# Shaping an antibody against an SH3-like domain

Our target was a histone acetyltransferase Rv0428c-like SH3 domain-containing protein from Micrococcaceae.

Target sequence: MLNIDDLRPGDRVVLRYRLDQPAPTGHGETLTDALGEIVTVTETSVSVQTRREVVTVKRSRITHAKRVPPPPPRRARRPQQQ

Starting antibody Fv, numbered sequentially along each chain: VH: EVQLVQSGAEVKKPGESLKISCKGSGYTFTKYYIGWVRQMPGKGLEWMGDINPKTSGIYYSEKFKVQVTISADKSISTAYLQWSSLKASDTAMYYCARTEITGPMYLDYWGQGTLVTVSS VL: DIVMTQTPLSLSVTPGQPASISCRSSQSLTFSNVPSALHWYLQKPGQSPQLLIYEGSKRFEGVPDRFSGSGSGTDFTLKISRVEAEDVGVYYCMQGRRYPATFGQGTKVEIK

Predicted structure:
């Protein structure tokens, strides 16, 4: 389990979070995922560059976070972090 | 007013250990990261890593990951940089800096620096 | 790591004249609705570095308005409208978009 207080710009993550409104189907809490690279972190939010857009999620709505490996390239593009 | 006060200059021999300190005041210590920056004689600035004092979570620049240890004691608002075995190539000025985590990351307030000289 | 490249590396300026320093990053430092991750520092002789401009164009507290920052994407500029003797030192750009943070090589500004 990734501690959300330790997220840093450049981390590639999946964030699972609660939506503002329940799903139209009437089921309980609706969860969705943001997959991508962290571009900024604030005390109240985390912004993730996904495939299509930057998604900004309130920290209070994040239920789960984990690091994910980068997409497979022909060769490594970045130095290993940590 | 925000201040970062570092421990005094050090003269050491190769193989010796060293722990230098950075004490923050004038702000809530756990709300900001503390970063370390090396400046070798006559050279530019190198970001070494930072620590979140609230969680003790650390990021090391790959170059420094096995060379130094970063730590903090939030009960006394102090961050540390330490070596288990100094080398002559560790001779440099070392700065601590407060790292703003709101928005893009940047270093806003800096310590006065600690000069570390390692020679036989 | 994001590589930061400054030009020129050295600059000699007549007092009262303008100065301009360029910084180029190997990757974009700007995103929609996110502040610019490009920052500028000055290290005066014998002193610690100090923050001048953060988030591309915002002046840090106590920084005179003769300093201004501009640019986007991969190209950024620091301008000093009228160089004064106290502006002598080494200027660094730094990116905070992706850990590890990285600095440019520095631009030494001196008075001729």
């Amino acid at each position: 389990m990734l501690n959300i207080d330790d997220l840093r710009p450049g981390d590639r993550v999946v964030l699972r979070y609660r939506l503002d409104q329940p799903a139209p189907t009437g089921h309980g809490e609706t969860l969705t995922d943001a997959l991508g690279e962290i571009v900024t972190v604030t005390e109240t939010s985390v912004s993730v560059q996904t495939r299509r857009e930057v998604v900004t999620v309130k920290r209070s709505r994040i239920t789960h976070a984990k690091r994910v490996p980068p997409p497979p390239p022909r060769r490594a593009r970045r130095p290993q972090q940590q | 007013e925000v201040q970062l006060v570092q421990s005094g200059a050090e003269v050491k021999k190769p193989g010796e250990s060293l722990k230098i300190s950075c004490k923050g005041s004038g702000y809530t210590f756990t709300k900001y990261y503390i970063g370390w920056v090396r400046q070798m004689p006559g050279k530019g600035l190198e970001w070494m890593g930072d620590i979140n004092p609230k969680t003790s979570g650390i990021y090391y620049s790959e170059k420094f990951k096995v060379q130094v240890t970063i730590s903090a004691d939030k009960s006394i608002s102090t961050a540390y940089l330490q070596w288990s075995s100094l080398k002559a190539s560790d001779t440099a000025m070392y700065y601590c800096a407060r790292t703003e985590i709101t928005g893009p990351m940047y270093l806003d307030y800096w310590g006065q620096g600690t000069l570390v000289t390692v020679s036989s | 790591d994001i590589v930061m490249t400054q030009t020129p590396l050295s600059l000699s300026v007549t007092p009262g004249q303008p100065a301009s320093i360029s910084c180029r990053s190997s990757q974009s430092l700007t995103f929609s609705n996110v502040p610019s991750a490009l920052h500028w520092y000055l290290q005066k002789p014998g002193q610690s570095p100090q923050l001048l401009i953060y988030e591309g164009s915002k002046r840090f507290e106590g920084v005179p308005d003769r300093f201004s920052g501009s640019g986007s994407g991969t190209d950024f500029t620091l301008k000093i409208s009228r160089v004064e003797a106290e502006d002598v030192g080494v200027y660094y750009c730094m990116q905070g978009r992706r850990y590890p943070a990285t600095f440019g090589q520095g631009t030494k500004v001196e008075i001729k």

Every structure and outcome here was predicted by computation, and none was measured at the bench.

## The salt bridges to target Arg8 and Glu37

We began with heavy-chain Asp50Pro, which appeared to compromise predicted binding severely. The aspartate, in CDR-H2, had formed a salt bridge with target Arg8, and with proline there the antibody could not be placed reliably on the target. Proline both removes the charge and constrains the backbone, so either could have been responsible. The starting design remained our reference, the best so far.

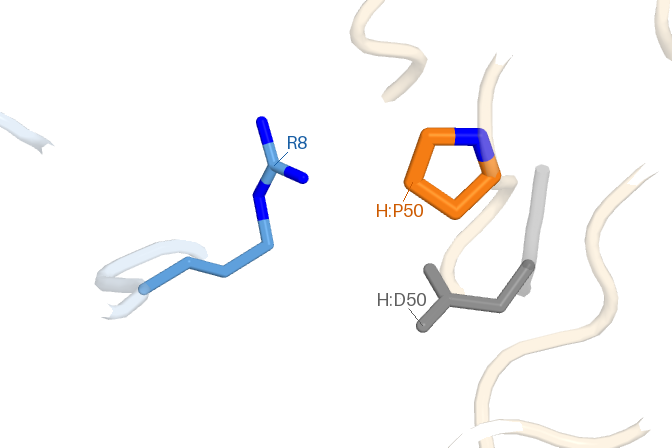
Heavy-chain Asp50Pro beside target Arg8, with the old side chain in gray, the new one in orange and the target in blue. These views use one predicted model apiece and draw its polar contacts as dashes; the text counts only contacts that most of the models share.

Introducing light-chain Arg98Tyr lowered predicted affinity sharply. This CDR-L3 arginine had rested against target Gly10 and paired with target Glu37. Tyrosine offers a carboxylate no positive charge, which may be why no convincing complex emerged. We kept the arginine.

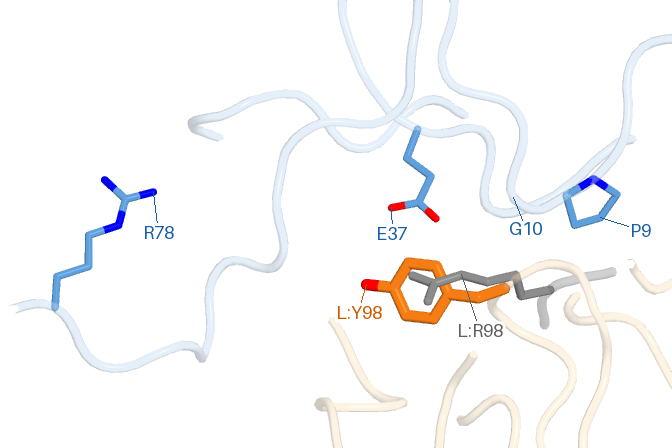
Light-chain Arg98Tyr with target Pro9, Gly10, Glu37 and Arg78.

## The heavy chain around target Asp6 and Arg8

For heavy-chain Gly57Asn, the predicted outcome was a gain of affinity. Glycine, in CDR-H2, had offered only a backbone hydrogen bond to target Arg8. Asparagine preserved that bond, added one from its side chain to the same arginine, and leaned against target Asp6. A small polar group seemed to suit this charged surface, and the candidate became the reference.

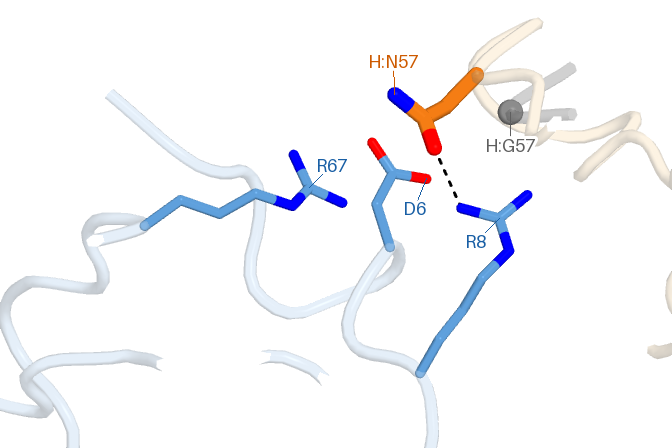
Heavy-chain Gly57Asn with target Asp6, Arg8 and Arg67.

With heavy-chain Tyr33Met + Ile51Leu + Asn57Thr, recognition of the target was expected to deteriorate greatly. Tyr33, in CDR-H1, had hydrogen-bonded to the backbone of target Asp5 and lain against target Arg8. In CDR-H2, Ile51 had only grazed that arginine, while Asn57 made the contacts we just met. The candidate gave no trustworthy binding arrangement and was dropped. Disturbing three neighbours of Arg8 may have been too much, but we could not blame any one swap.

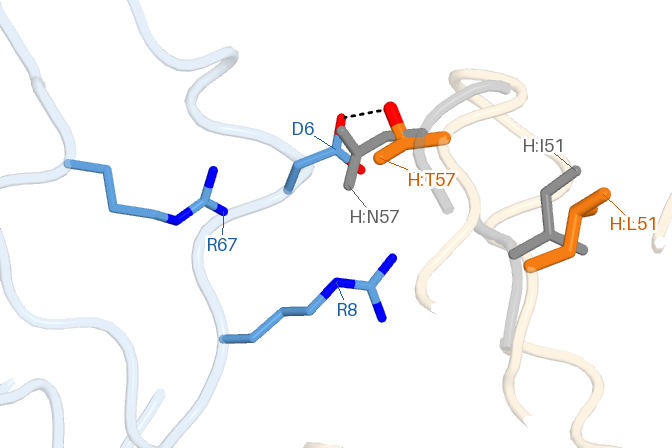
Heavy-chain Ile51Leu + Asn57Thr with target Asp6, Arg8 and Arg67.

## CDR-L3 and the margins of the interface

Light-chain Ala101Gly was computed to be a roughly affinity-neutral change. Neither residue at this CDR-L3 position made steady contact with the target, so the methyl group apparently mattered little. The reference stayed as it was.

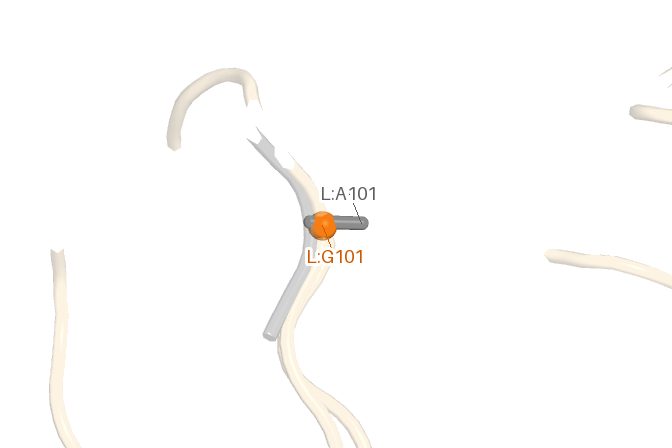
Light-chain Ala101Gly, with no target residue near enough to be drawn.

In the predictions, light-chain Arg97Tyr appeared to compromise binding badly. Like its CDR-L3 neighbour Arg98, this arginine had formed a salt bridge with target Glu37, and again tyrosine left the complex without a dependable geometry. Lost charge or an awkward ring could each have explained it, and we did not keep the swap.

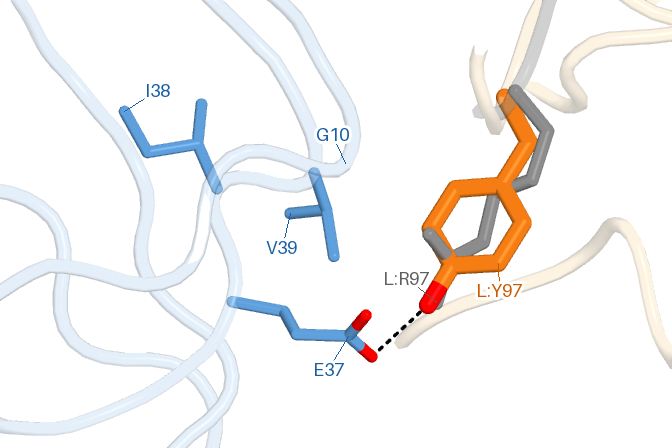
Light-chain Arg97Tyr with target Gly10, Glu37, Ile38 and Val39.

Introducing heavy-chain Ile58Thr + heavy-chain Glu100Arg + light-chain Ala101Gly raised predicted affinity. The contacts did not tell us why. Heavy-chain position 58, in CDR-H2, brushed target Arg8 before and after, while the other two positions, in CDR-H3 and CDR-L3, had no lasting contact with the target. Ala101Gly had been neutral alone, which hinted at the heavy-chain swaps or the combination, without singling one out. All three went into the new reference.

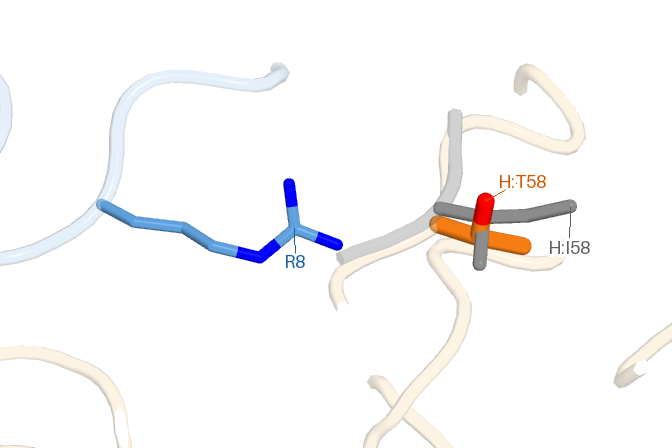
Heavy-chain Ile58Thr with target Arg8.

For light-chain Arg97Asn, the prediction was a large loss of affinity. The salt bridge to target Glu37 disappeared, and the shorter, neutral asparagine merely skimmed target Pro9 and Gly10. Both a large and a small uncharged residue had now fared poorly, suggesting that the position needed arginine's charge and reach. Arginine stayed.

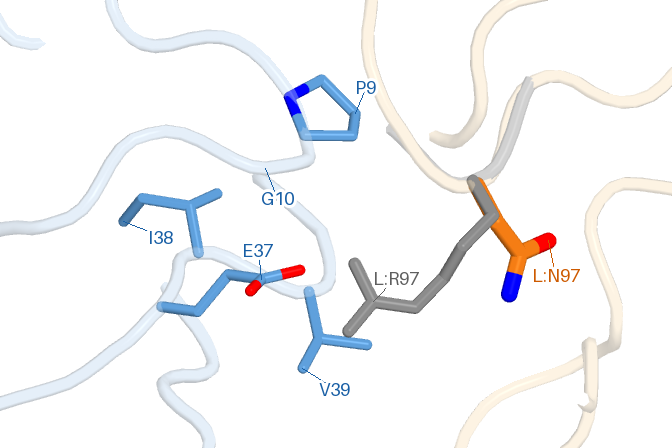
Light-chain Arg97Asn with target Pro9, Gly10, Glu37, Ile38 and Val39.

## CDR-H3 and CDR-L3 along target Leu7 to Asp11

With heavy-chain Ile101Leu, recognition was predicted to deteriorate. This CDR-H3 isoleucine had lightly touched target Leu7 and Val41, whereas leucine reached only Val41. Heavy-chain Tyr33 also lost its hydrogen bond to the backbone of target Asp5. The two side chains differ only in branching, so shape may have influenced how the heavy chain was seated. We retained isoleucine.

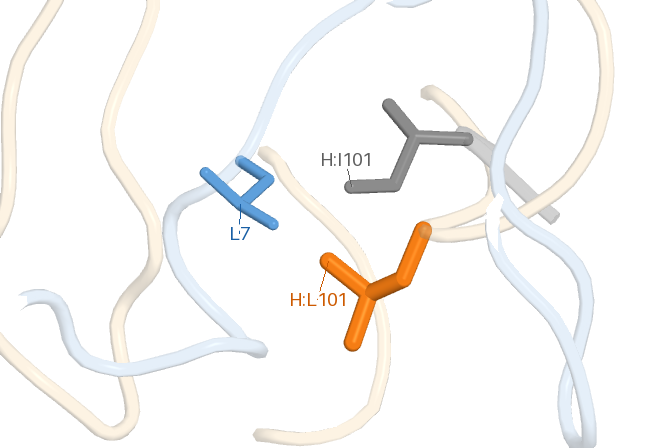
Heavy-chain Ile101Leu with target Leu7.

Light-chain Tyr99Asn was modelled as an affinity-reducing change. The CDR-L3 tyrosine had lain against target Arg8 and Pro9, with a hydrogen bond between its backbone and that of Pro9. Asparagine instead hydrogen-bonded to target Arg8 and Asp11.

The effects spread. Heavy-chain Lys54 settled against target Asp5, light-chain Arg98 did so against target Glu37, and light-chain Arg97 gained a backbone bond with target Gly10. But heavy-chain Tyr33 lost its bond to target Asp5, and heavy-chain Asn57 its bonds to target Arg8. The new contacts apparently did not repay the losses, and the reference stood.

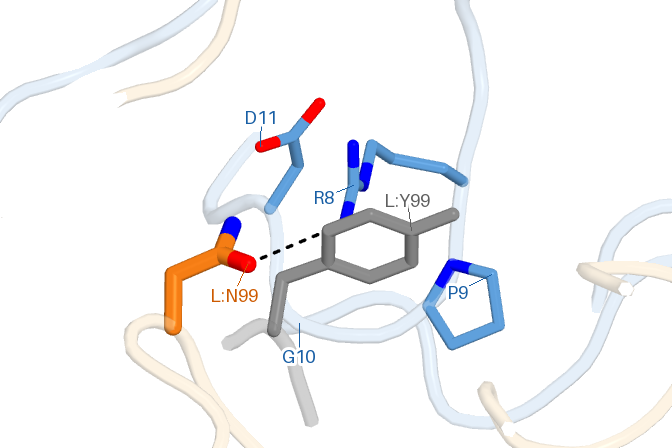
Light-chain Tyr99Asn with target Arg8, Pro9, Gly10 and Asp11.

## The target stretch from Val39 to Glu43

Heavy-chain Thr102Val appeared to be neutral for predicted binding. Both residues sat against target Thr42 and Glu43 from CDR-H3. Valine has nearly threonine's shape without the hydroxyl, so that group probably contributed little. Threonine remained in the reference.

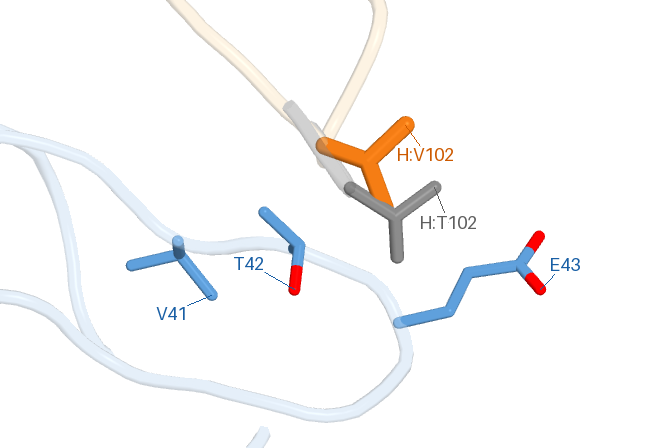
Heavy-chain Thr102Val with target Val41, Thr42 and Glu43.

Introducing heavy-chain Gly103Arg + light-chain Phe31His + light-chain Arg98Tyr lowered predicted affinity steeply. The CDR-H3 glycine had used its backbone to hydrogen-bond with target Thr40 and Val41, the CDR-L1 phenylalanine had covered target Val39, and the arginine had met target Gly10 and Glu37. No credible complex was found, and we set the candidate aside. Arg98Tyr alone had been very damaging in the starting design, so we could not judge the other two swaps.

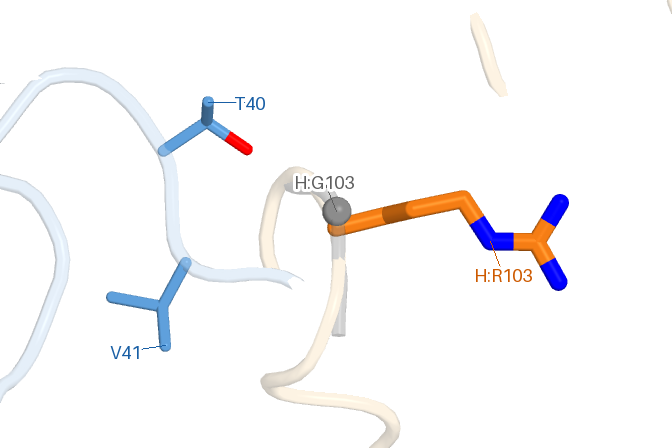
Heavy-chain Gly103Arg with target Thr40 and Val41.

For heavy-chain Thr102Asp, the predicted outcome was higher affinity. Aspartate still sat against target Thr42 and Glu43, and added a hydrogen bond to the Glu43 backbone. Elsewhere, heavy-chain Ile101 closed onto target Arg8 and Pro9, and light-chain Arg97 bonded to the backbone of target Ile38. You might expect repulsion from Glu43, and the like charges were indeed close. But a carboxylate is a good partner for a backbone NH, and the added contacts seemed to outweigh the cost. This became the reference.

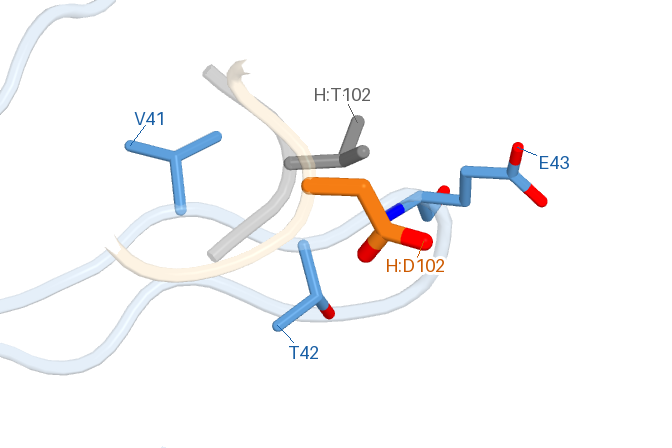
Heavy-chain Thr102Asp with target Val41, Thr42 and Glu43.

## Both chains around target Arg8

With light-chain Tyr99Gln, recognition was expected to worsen. Glutamine stayed against target Arg8 and hydrogen-bonded to target Asp11, but gave up tyrosine's hold on target Pro9. Heavy-chain Lys31, Lys54 and Asp102 gained contacts with target Glu43, Asp5 and Val41, respectively. Yet heavy-chain Tyr33 and Asn57 lost the same hydrogen bonds as with Tyr99Asn. That repetition suggested that the ring helped position the target loop for the heavy chain, and tyrosine stayed.

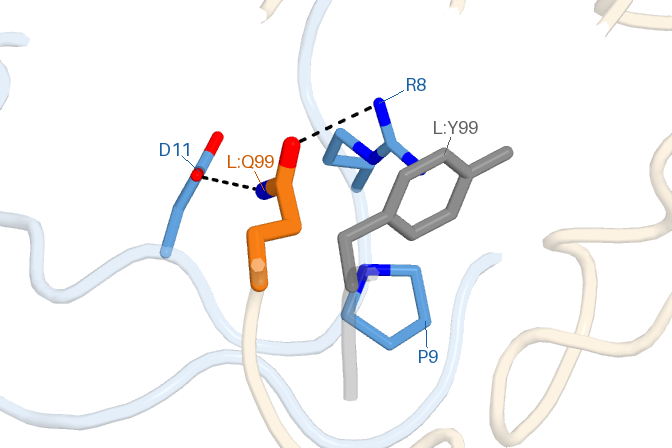
Light-chain Tyr99Gln with target Arg8, Pro9 and Asp11.

Heavy-chain Asn57Asp was predicted to be an essentially affinity-neutral change. Aspartate kept the backbone bond to target Arg8 and turned the side-chain bond into a salt bridge. It also put a negative charge against target Asp6, and heavy-chain Ile101 lost its close fit with target Arg8 and Pro9. Gains and costs plausibly cancelled, and the reference kept asparagine.

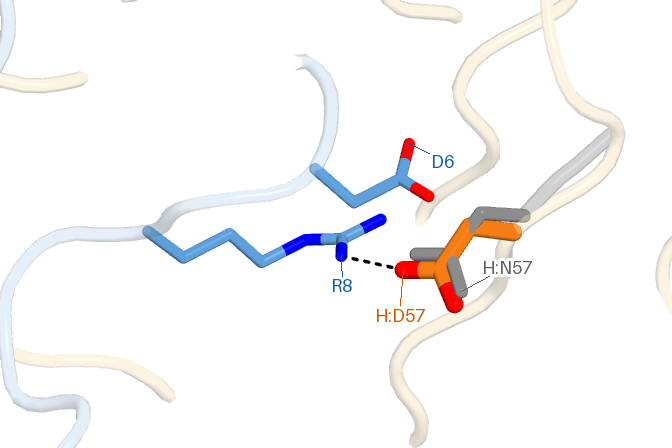
Heavy-chain Asn57Asp with target Asp6 and Arg8.

## The whole interface

The best design carried heavy-chain Gly57Asn + Ile58Thr + Glu100Arg + Thr102Asp and light-chain Ala101Gly. Its predicted binding was far better than that of the starting antibody, with moderate confidence in the modelled interface.

Final sequence: VH: EVQLVQSGAEVKKPGESLKISCKGSGYTFTKYYIGWVRQMPGKGLEWMGDINPKTSNTYYSEKFKVQVTISADKSISTAYLQWSSLKASDTAMYYCARTRIDGPMYLDYWGQGTLVTVSS VL: DIVMTQTPLSLSVTPGQPASISCRSSQSLTFSNVPSALHWYLQKPGQSPQLLIYEGSKRFEGVPDRFSGSGSGTDFTLKISRVEAEDVGVYYCMQGRRYPGTFGQGTKVEIK

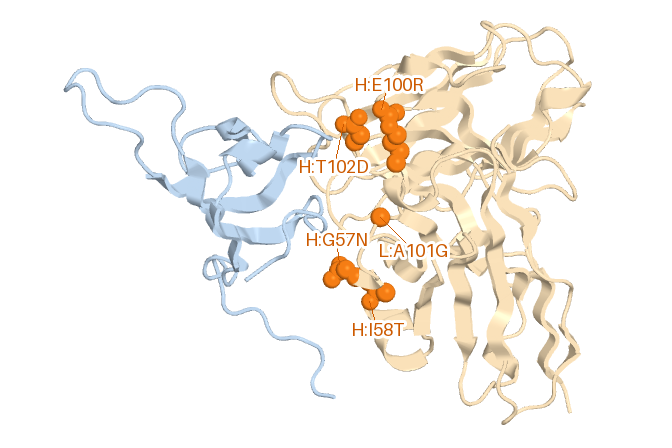
The final complex, with the target in pale blue, the antibody in pale orange and side chains that differ from the start as orange spheres.

So what did this target want? The predictions favored surrounding its Arg8 with an acid at heavy-chain 50, asparagine or aspartate at heavy-chain 57, and tyrosine at light-chain 99, which also held target Pro9. They favored arginines at light-chain 97 and 98 for target Glu37. In CDR-H3, they preferred isoleucine to leucine at 101, and at 102 an aspartate that reached the backbone of target Glu43.

Other modelled contacts were never tested singly. Heavy-chain Tyr33 and Tyr59 flanked target Arg8, and polar heavy-chain Asn52, Lys54 and Thr55 met target Asp5 and Asp6. Heavy-chain Gly103 paired backbones with target Val41, while hydrophobic light-chain Phe31 and Val34 covered target Val39 and Thr40.

The predictions argued against proline at heavy-chain 50, against uncharged replacements for either light-chain arginine, and against trading the ring at light-chain 99 for an amide, even one that made new hydrogen bonds.